# Designing a minibinder against ribosome-binding factor A

The target is ribosome-binding factor A from an Alphaproteobacteria bacterium.

Target sequence: MSQSQAPSPRMLKVGEEVRHALADIFMRGEVHALDMDGVSITVSEVRMSPDLKIATAYIATLGSNKLDTLLPLLNKHYSRAIRHLLSQRLHLKFLPQIRFRADHSFDEAKKIHDLLHQAAIQPIEDDTTS

Starting binder sequence: MSPVLREAIESLVELLARNADRNISEEFRNRYGSLLIRAAQVADARMGTSFTREARELVAEAERHPERNRENSRRQIEFLRRVLAA

A model of the two together, with the target as the first chain:
């Protein structure tokens, strides 16, 4: 049992509400200027600060490393628009500041799996000398 | 020893290290475990080693003590470094 920084029930509830709202916003393409028809954004986790003023959203994209290009845009250009869309969906007294971070773990695990598959089927000493 | 296998194992070491200080979900832990076992299986098949049993034991230990992610990750990294050195 963790004895420090255990999230309060309210932190967990607000975090899941923010996660669900963000997932819905991205799924519906409500960030108009983002216009990324070929990119699926997954929100894997939202962690709230104890004072509920900061929400850190961990995101991944399917089948690409476009996330590194997307994150600066989300944190700089679209954070206000996303925060505004969240304000329409959430019943919070104070709307948190949204920070986006990469959840590279999904992409890296898939890449490692693919590398291991490639290693498994690679010919062993296929340069046989005659 | 192939470059692809070495890259896969080195990448797995890096992945475990980056997440050692996080509270990882059961889903992430299961994925890391599957990758650890798979890496050992491929290494055994290509190099004639016997790492797979130890990999399974490390995964089972991590499942019994999920609260010790830092320690579990350290042991799994040490194991993978031994595979790299074999």
């Amino acid at each position: 049992m963790s004895q420090s920084q255990a999230p309060s029930p309210r932190m967990l509830k607000v975090g899941e509400e923010v996660r669900h709202a963000l997932a819905d916003i991205f799924m519906r393409g409500e960030v108009h200027a983002l216009d990324m028809d070929g990119v699926s954004i997954t929100v894997s986790e939202v962690r709230m600060s104890p004072d509920l003023k900061i929400a850190t959203a961990y995101i991944a994209t399917l089948g690409s490393n476009k996330l590194d290009t997307l994150l600066p845009l989300l944190n700089k250009h679209y954070s206000r628009a996303i925060r505004h869309l969240l304000s329409q969906r959430l019943h919070l007294k104070f709307l948190p500041q949204i920070r986006f971070r990469a959840d590279h773990s999904f992409d890296e695990a898939k890449k490692i799996h693919d590398l291991l598959h490639q290693a498994a089927i690679q010919p062993i000493e296929d340069d046989t000398t005659s | 020893m192939s470059p692809v296998l070495r890259e896969a194992i080195e990448s797995l070491v890096e992945l475990l290290a980056r997440n050692a200080d996080r509270n990882i979900s059961e889903e992430f832990r299961n994925r890391y475990g599957s990758l650890l076992i798979r890496a050992a299986q491929v290494a055994d098949a290509r190099m004639g080693t016997s790492f797979t049993r130890e990999a399974r034991e490390l995964v089972a230990e991590a499942e019994r003590h999920p609260e010790r992610n830092r320690e579990n990750s350290r042991r799994q990294i040490e194991f993978l470094r031994r595979v790299l050195a074999a």

Every structure and binding outcome here comes from computation, not from experiment.

## The binder's helical faces

What does F28L/Y32L do in binder helix 2?

Prediction: The pair is neutral, and the starting design remains the incumbent. Binder Leu28 lies against target Ser105 and Phe106 as phenylalanine did, while position 32 gives up only a marginal contact with Ser105. An aromatic ring seems dispensable at either position.

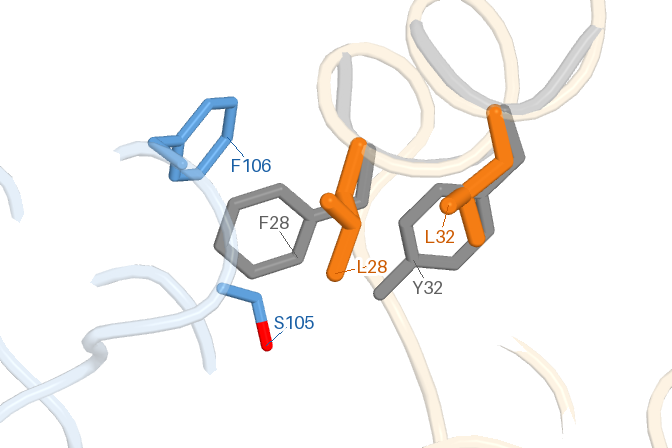
F28L/Y32L near target Ser105 and Phe106, with old side chains gray, new ones orange and target residues blue. Throughout, dashed lines are the polar contacts of just the one model drawn; some don't hold up in repeat predictions, and the text doesn't count them.

How does A8M/Y32N, spanning binder helices 1 and 2, fare?

Prediction: It strongly destabilizes the complex and is dropped. Binder Ala8 sits against target Leu115 and Leu116, where methionine may be too large. However, this design yields no reliable pose, and neither substitution is tested alone.

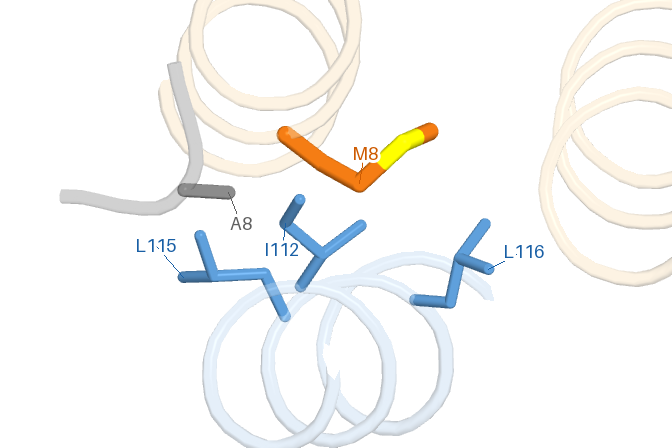
A8M with target Ile112, Leu115 and Leu116.

What about S11L/F28Y, again one substitution per helix?

Prediction: Binding is essentially unchanged, so the incumbent stays. Binder Leu11 keeps serine's contact with target Ile112 and adds Lys111. Binder Tyr28 retains target Phe106, trades Ser105 for Ser44 and hydrogen-bonds to Asp103, all without net benefit.

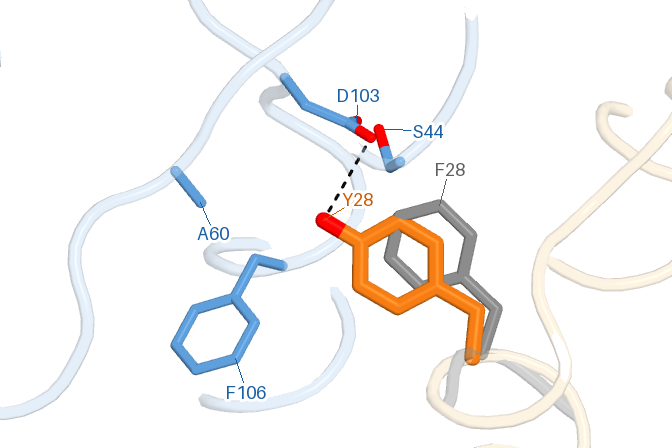
F28Y with target Ser44, Asp103 and Phe106.

And if the pairing is S11L/R38I?

Prediction: The calculation has no preference, and neither substitution is kept. Binder Leu11 again reaches target Lys111, and Ile38 meets target Leu116 as arginine did, suggesting that this contact needs no charge.

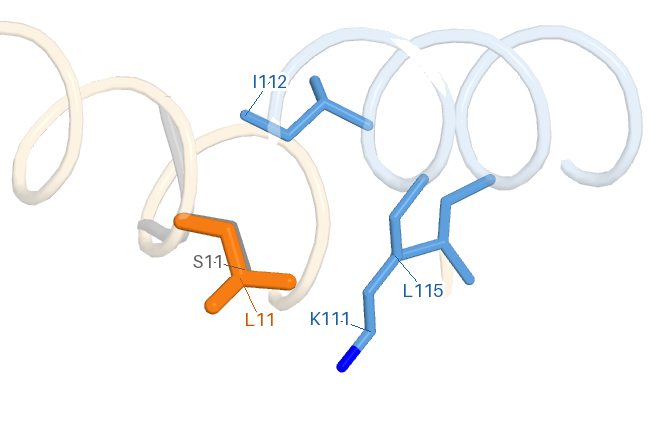
S11L with target Lys111, Ile112 and Leu115.

## The connecting loop and its flanking helices

What happens with S25A, in the loop between binder helices 1 and 2?

Prediction: It stabilizes the complex and becomes the incumbent. Binder Ser25 had no stable partner, whereas Ala25 rests on target Arg19 and forms a backbone-to-backbone hydrogen bond with Ser44, in a target strand. Binder Asn23 and Ile24 also engage target Glu45. The gain may come from how the whole loop settles, more than from the methyl group itself.

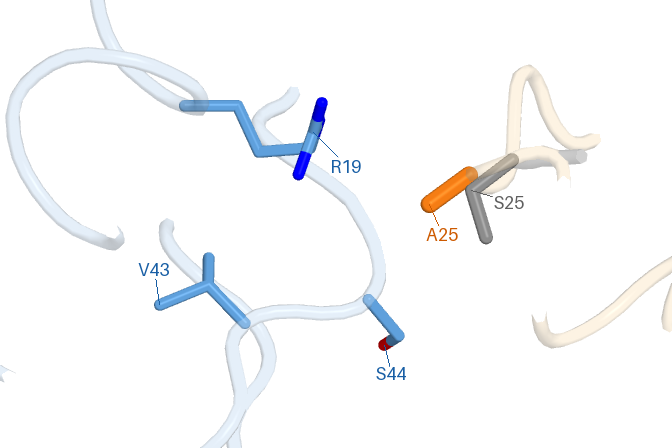
S25A with target Arg19, Val43 and Ser44.

How does F28L/N30A/R31T/Y32F, early in binder helix 2, compare?

Prediction: This design binds better, and all four substitutions carry forward. Binder Phe28, which had come to lie on target Thr42, Ser44 and Phe106, gives way to a leucine on Ser105 and Phe106. Binder Thr31 only grazes target Phe106 and Ala109, which arginine contacted, and neither Ala30 nor Phe32 has a consistent partner. These contacts do not explain the gain, and no single substitution can be credited.

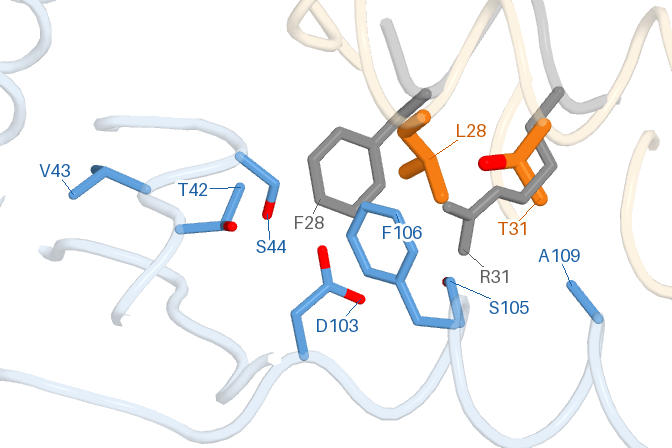
F28L/R31T with target Thr42, Ser44, Ser105, Phe106 and Ala109.

What does V4E do at the start of binder helix 1?

Prediction: It is neutral and is not adopted. Binder Val4 touches target Leu115, Gln118 and Ala119, while glutamate keeps only Ala119. This edge of the interface apparently contributes little.

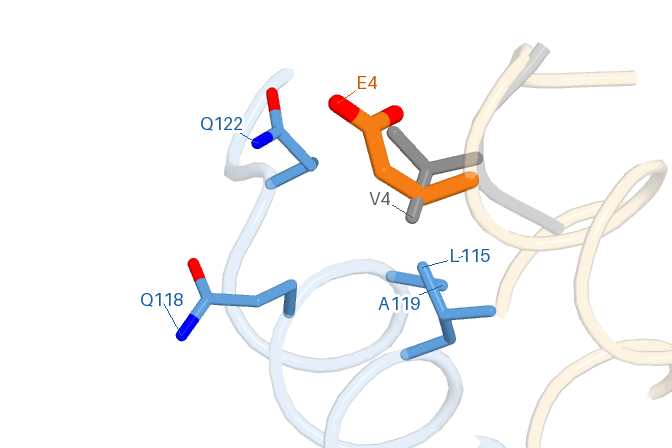
V4E with target Leu115, Gln118, Ala119 and Gln122.

And N19H, at that helix's other end?

Prediction: It weakens binding and is discarded. Binder His19 hydrogen-bonds to target Ser105 just as asparagine did, but the nearby binder loop suffers: Arg22 loses its salt bridge to target Asp103, Asn23 its backbone bond to target Glu45, and Ala25 its contact with target Arg19. The bulkier ring may displace the loop.

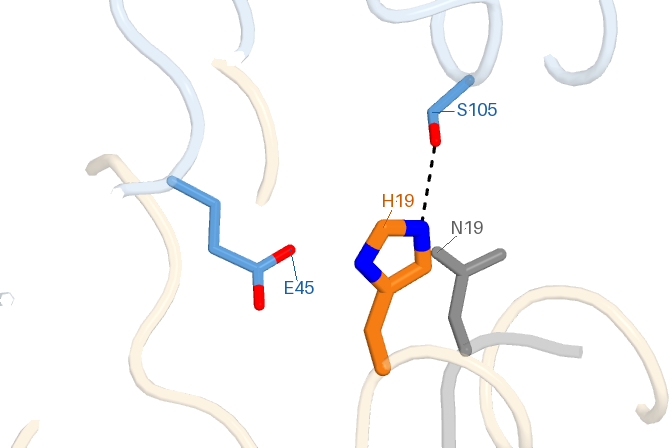
N19H with target Glu45 and Ser105.

How does the binder loop respond to A25F?

Prediction: The substitution is deleterious, so alanine stays. Binder Phe25 lies against target Thr42, Ser44 and Phe106, but the Arg19 contact and the backbone bond to Ser44 disappear. A large side chain probably holds the loop away from the strand.

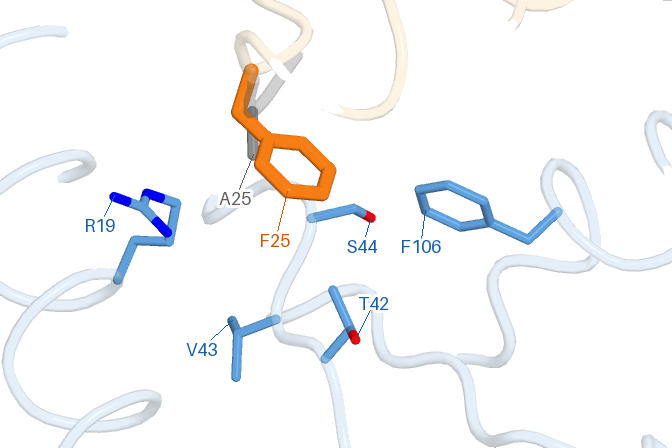
A25F with target Arg19, Thr42, Ser44 and Phe106.

What follows from L28A in binder helix 2?

Prediction: The design binds worse, and leucine is retained. Binder Ala28 still touches target Phe106 but no longer reaches Ser105. Since phenylalanine, tyrosine and leucine were all tolerated, this position appears to need more bulk than a methyl group provides.

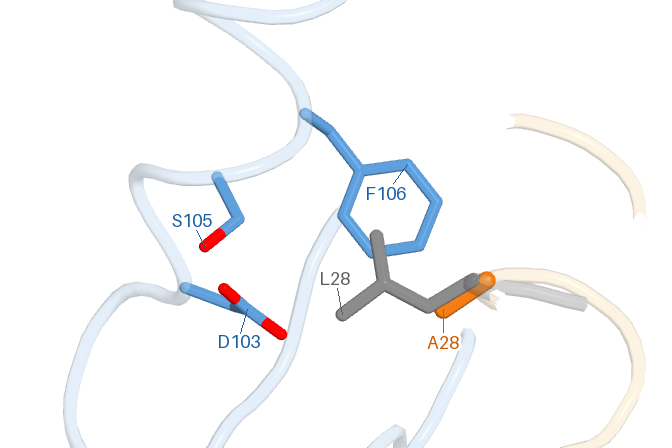
L28A with target Asp103, Ser105 and Phe106.

## Helix 2 and its neighbors

What does A8V/R18K/L28A/A39S do across the two binder helices?

Prediction: The calculation disfavors it, leaving the incumbent in place. Binder Val8 keeps alanine's contacts with target Leu115 and Leu116, and Lys18 turns a glancing contact with target Glu108 into a salt bridge. But binder Ser39 loosens against target Leu116, and Ala28 again misses target Ser105. L28A was unfavorable alone and could account for the result.

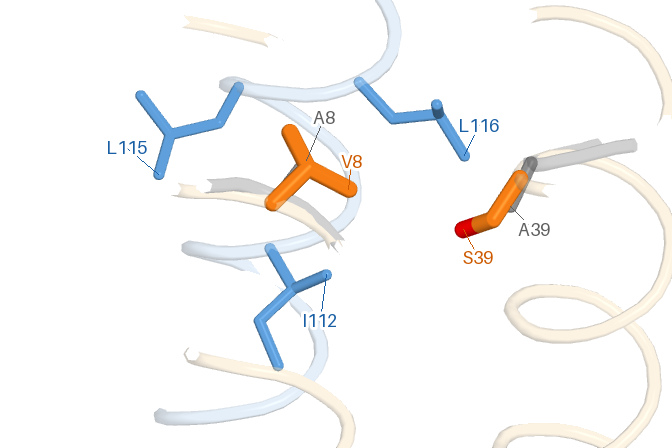
A8V/A39S with target Ile112, Leu115 and Leu116.

How does L5F/L12F/L35D/R38N, also spread over both helices, perform?

Prediction: It destabilizes the complex and is set aside. Binder Phe5 adds target Leu116 to its Ala119 contact, while Phe12 and Asn38 keep their respective target partners, Ile112 and Leu116. Binder Asp35 hydrogen-bonds to target His113 but abandons Ala109 and Ile112, which leucine covered. A short, charged side chain may suit that nonpolar patch poorly, though its effect is not isolated.

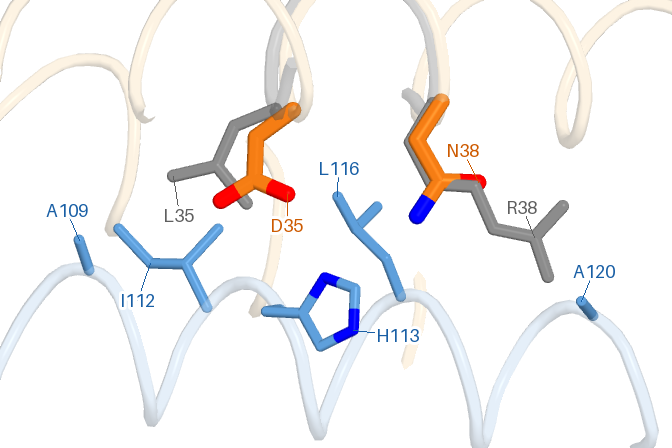
L35D/R38N with target Ala109, Ile112, His113 and Leu116.

What about A25S/L35R, in the binder's loop and helix 2?

Prediction: The pair strengthens binding and becomes the incumbent. Binder Arg35 keeps leucine's contacts with target Ala109, Ile112 and His113, and adds a hydrogen bond to the Ala109 backbone. Its long carbon chain and polar tip plausibly do both jobs, although the paired change prevents firm credit. The restored binder Ser25 now holds target Arg19 and Ser44 as alanine did, so either small residue supports this arrangement.

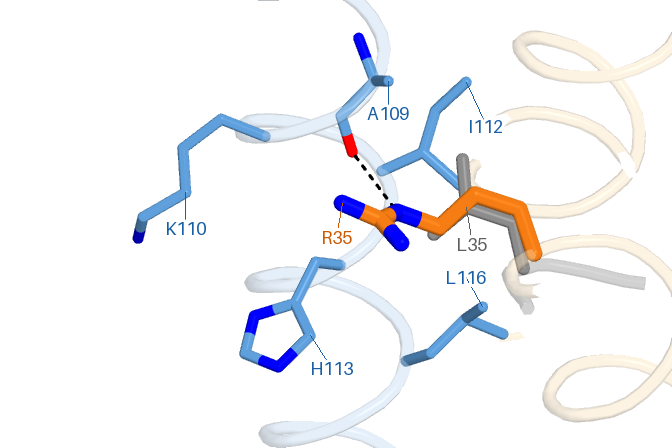
L35R with target Ala109, Ile112 and His113.

What does E26Y do at the start of binder helix 2?

Prediction: It makes no appreciable difference, so glutamate stays. Binder Glu26 forms a salt bridge with target Arg19, whereas tyrosine finds no lasting partner. That bridge seems expendable.

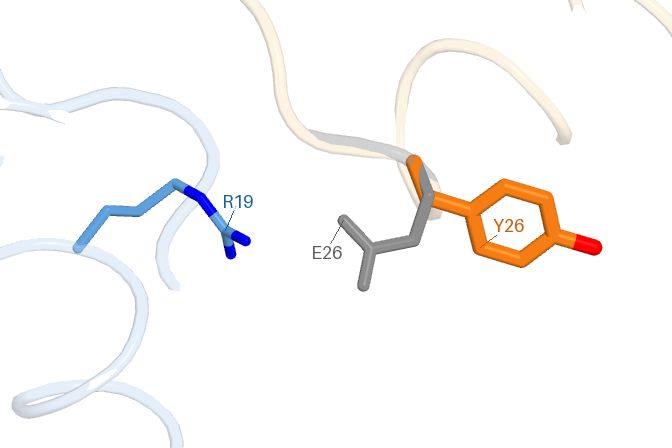
E26Y with target Arg19.

How does F32Y/R38K/A39L/V42I, along binder helix 2, compare?

Prediction: It binds much worse and is dropped. Binder Tyr32 loses the contact that Phe32 now makes with target Ser105. Binder Lys38 and Leu39 stay on target Leu116, and Ile42 adds Leu116 to valine's contacts with Ala119 and Ala120. In the binder loop, Arg22 loses its hydrogen bond to target Ser44, and Ser25 leaves target Arg19. Crowding around Leu116 may shift the binder, but the four effects cannot be separated.

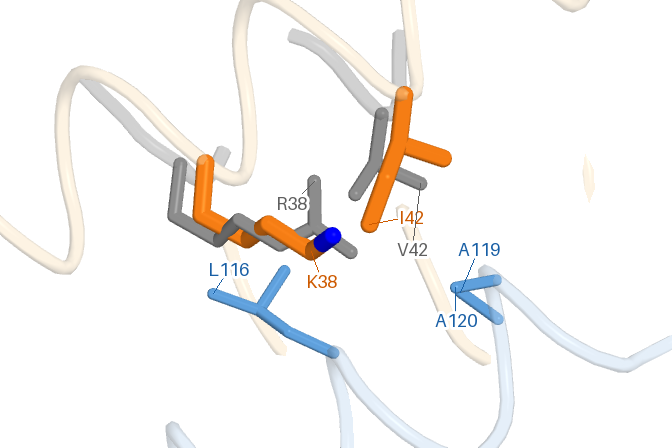
V42I/R38K with target Leu116, Ala119 and Ala120.

And A39P, within the same helix?

Prediction: It is strongly deleterious and is not kept. Binder Pro39 touches target Leu116 as alanine did, but proline lacks the backbone NH that a helix relies on. Distortion could explain why, farther along, binder Val42 leaves target Ala119 and binder Arg46 loses its bond to the backbone of target Gln122.

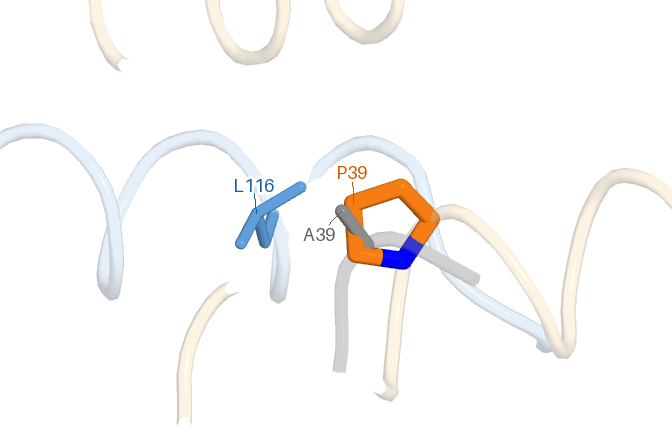
A39P with target Leu116.

## What the target asks of a binder

The best design is the A25S/L35R incumbent, predicted to bind far better than the start. With serine back at position 25, its net substitutions are F28L/N30A/R31T/Y32F/L35R.

Final binder sequence: MSPVLREAIESLVELLARNADRNISEELRATFGSRLIRAAQVADARMGTSFTREARELVAEAERHPERNRENSRRQIEFLRRVLAA

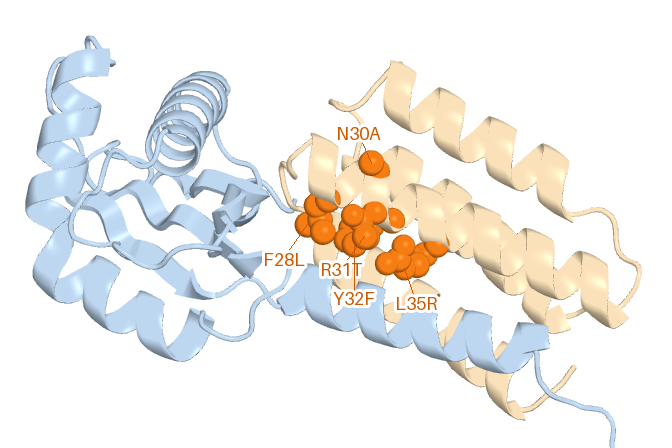
The final complex, with the target pale blue, the binder pale orange and side chains differing from the start as orange spheres.

The predictions favor two binder helices covering the target helix from Ser105 to Ala120. Binder Leu12 and Leu15 meet target Ile112, while Ala8 and Ala39 sit against target Leu116 and seem best left small. Binder position 28 needs a sizable side chain, such as leucine, on target Phe106. Position 35 appears to suit a long one that covers target Ala109, Ile112 and His113, as arginine does.

The predictions also favor a loop seated against the target strand at Ser44 and Glu45. That means alanine or serine at binder position 25 and asparagine at 19, with binder Arg22 and Asn23 supplying polar contacts. Binder positions 4, 11, 26 and 38 look more permissive.

The calculations argue against histidine at binder position 19, phenylalanine at 25, alanine at 28 and proline at 39. Extra bulk around target Leu116 and aspartate at binder position 35 are also suspect, though tested only in combinations.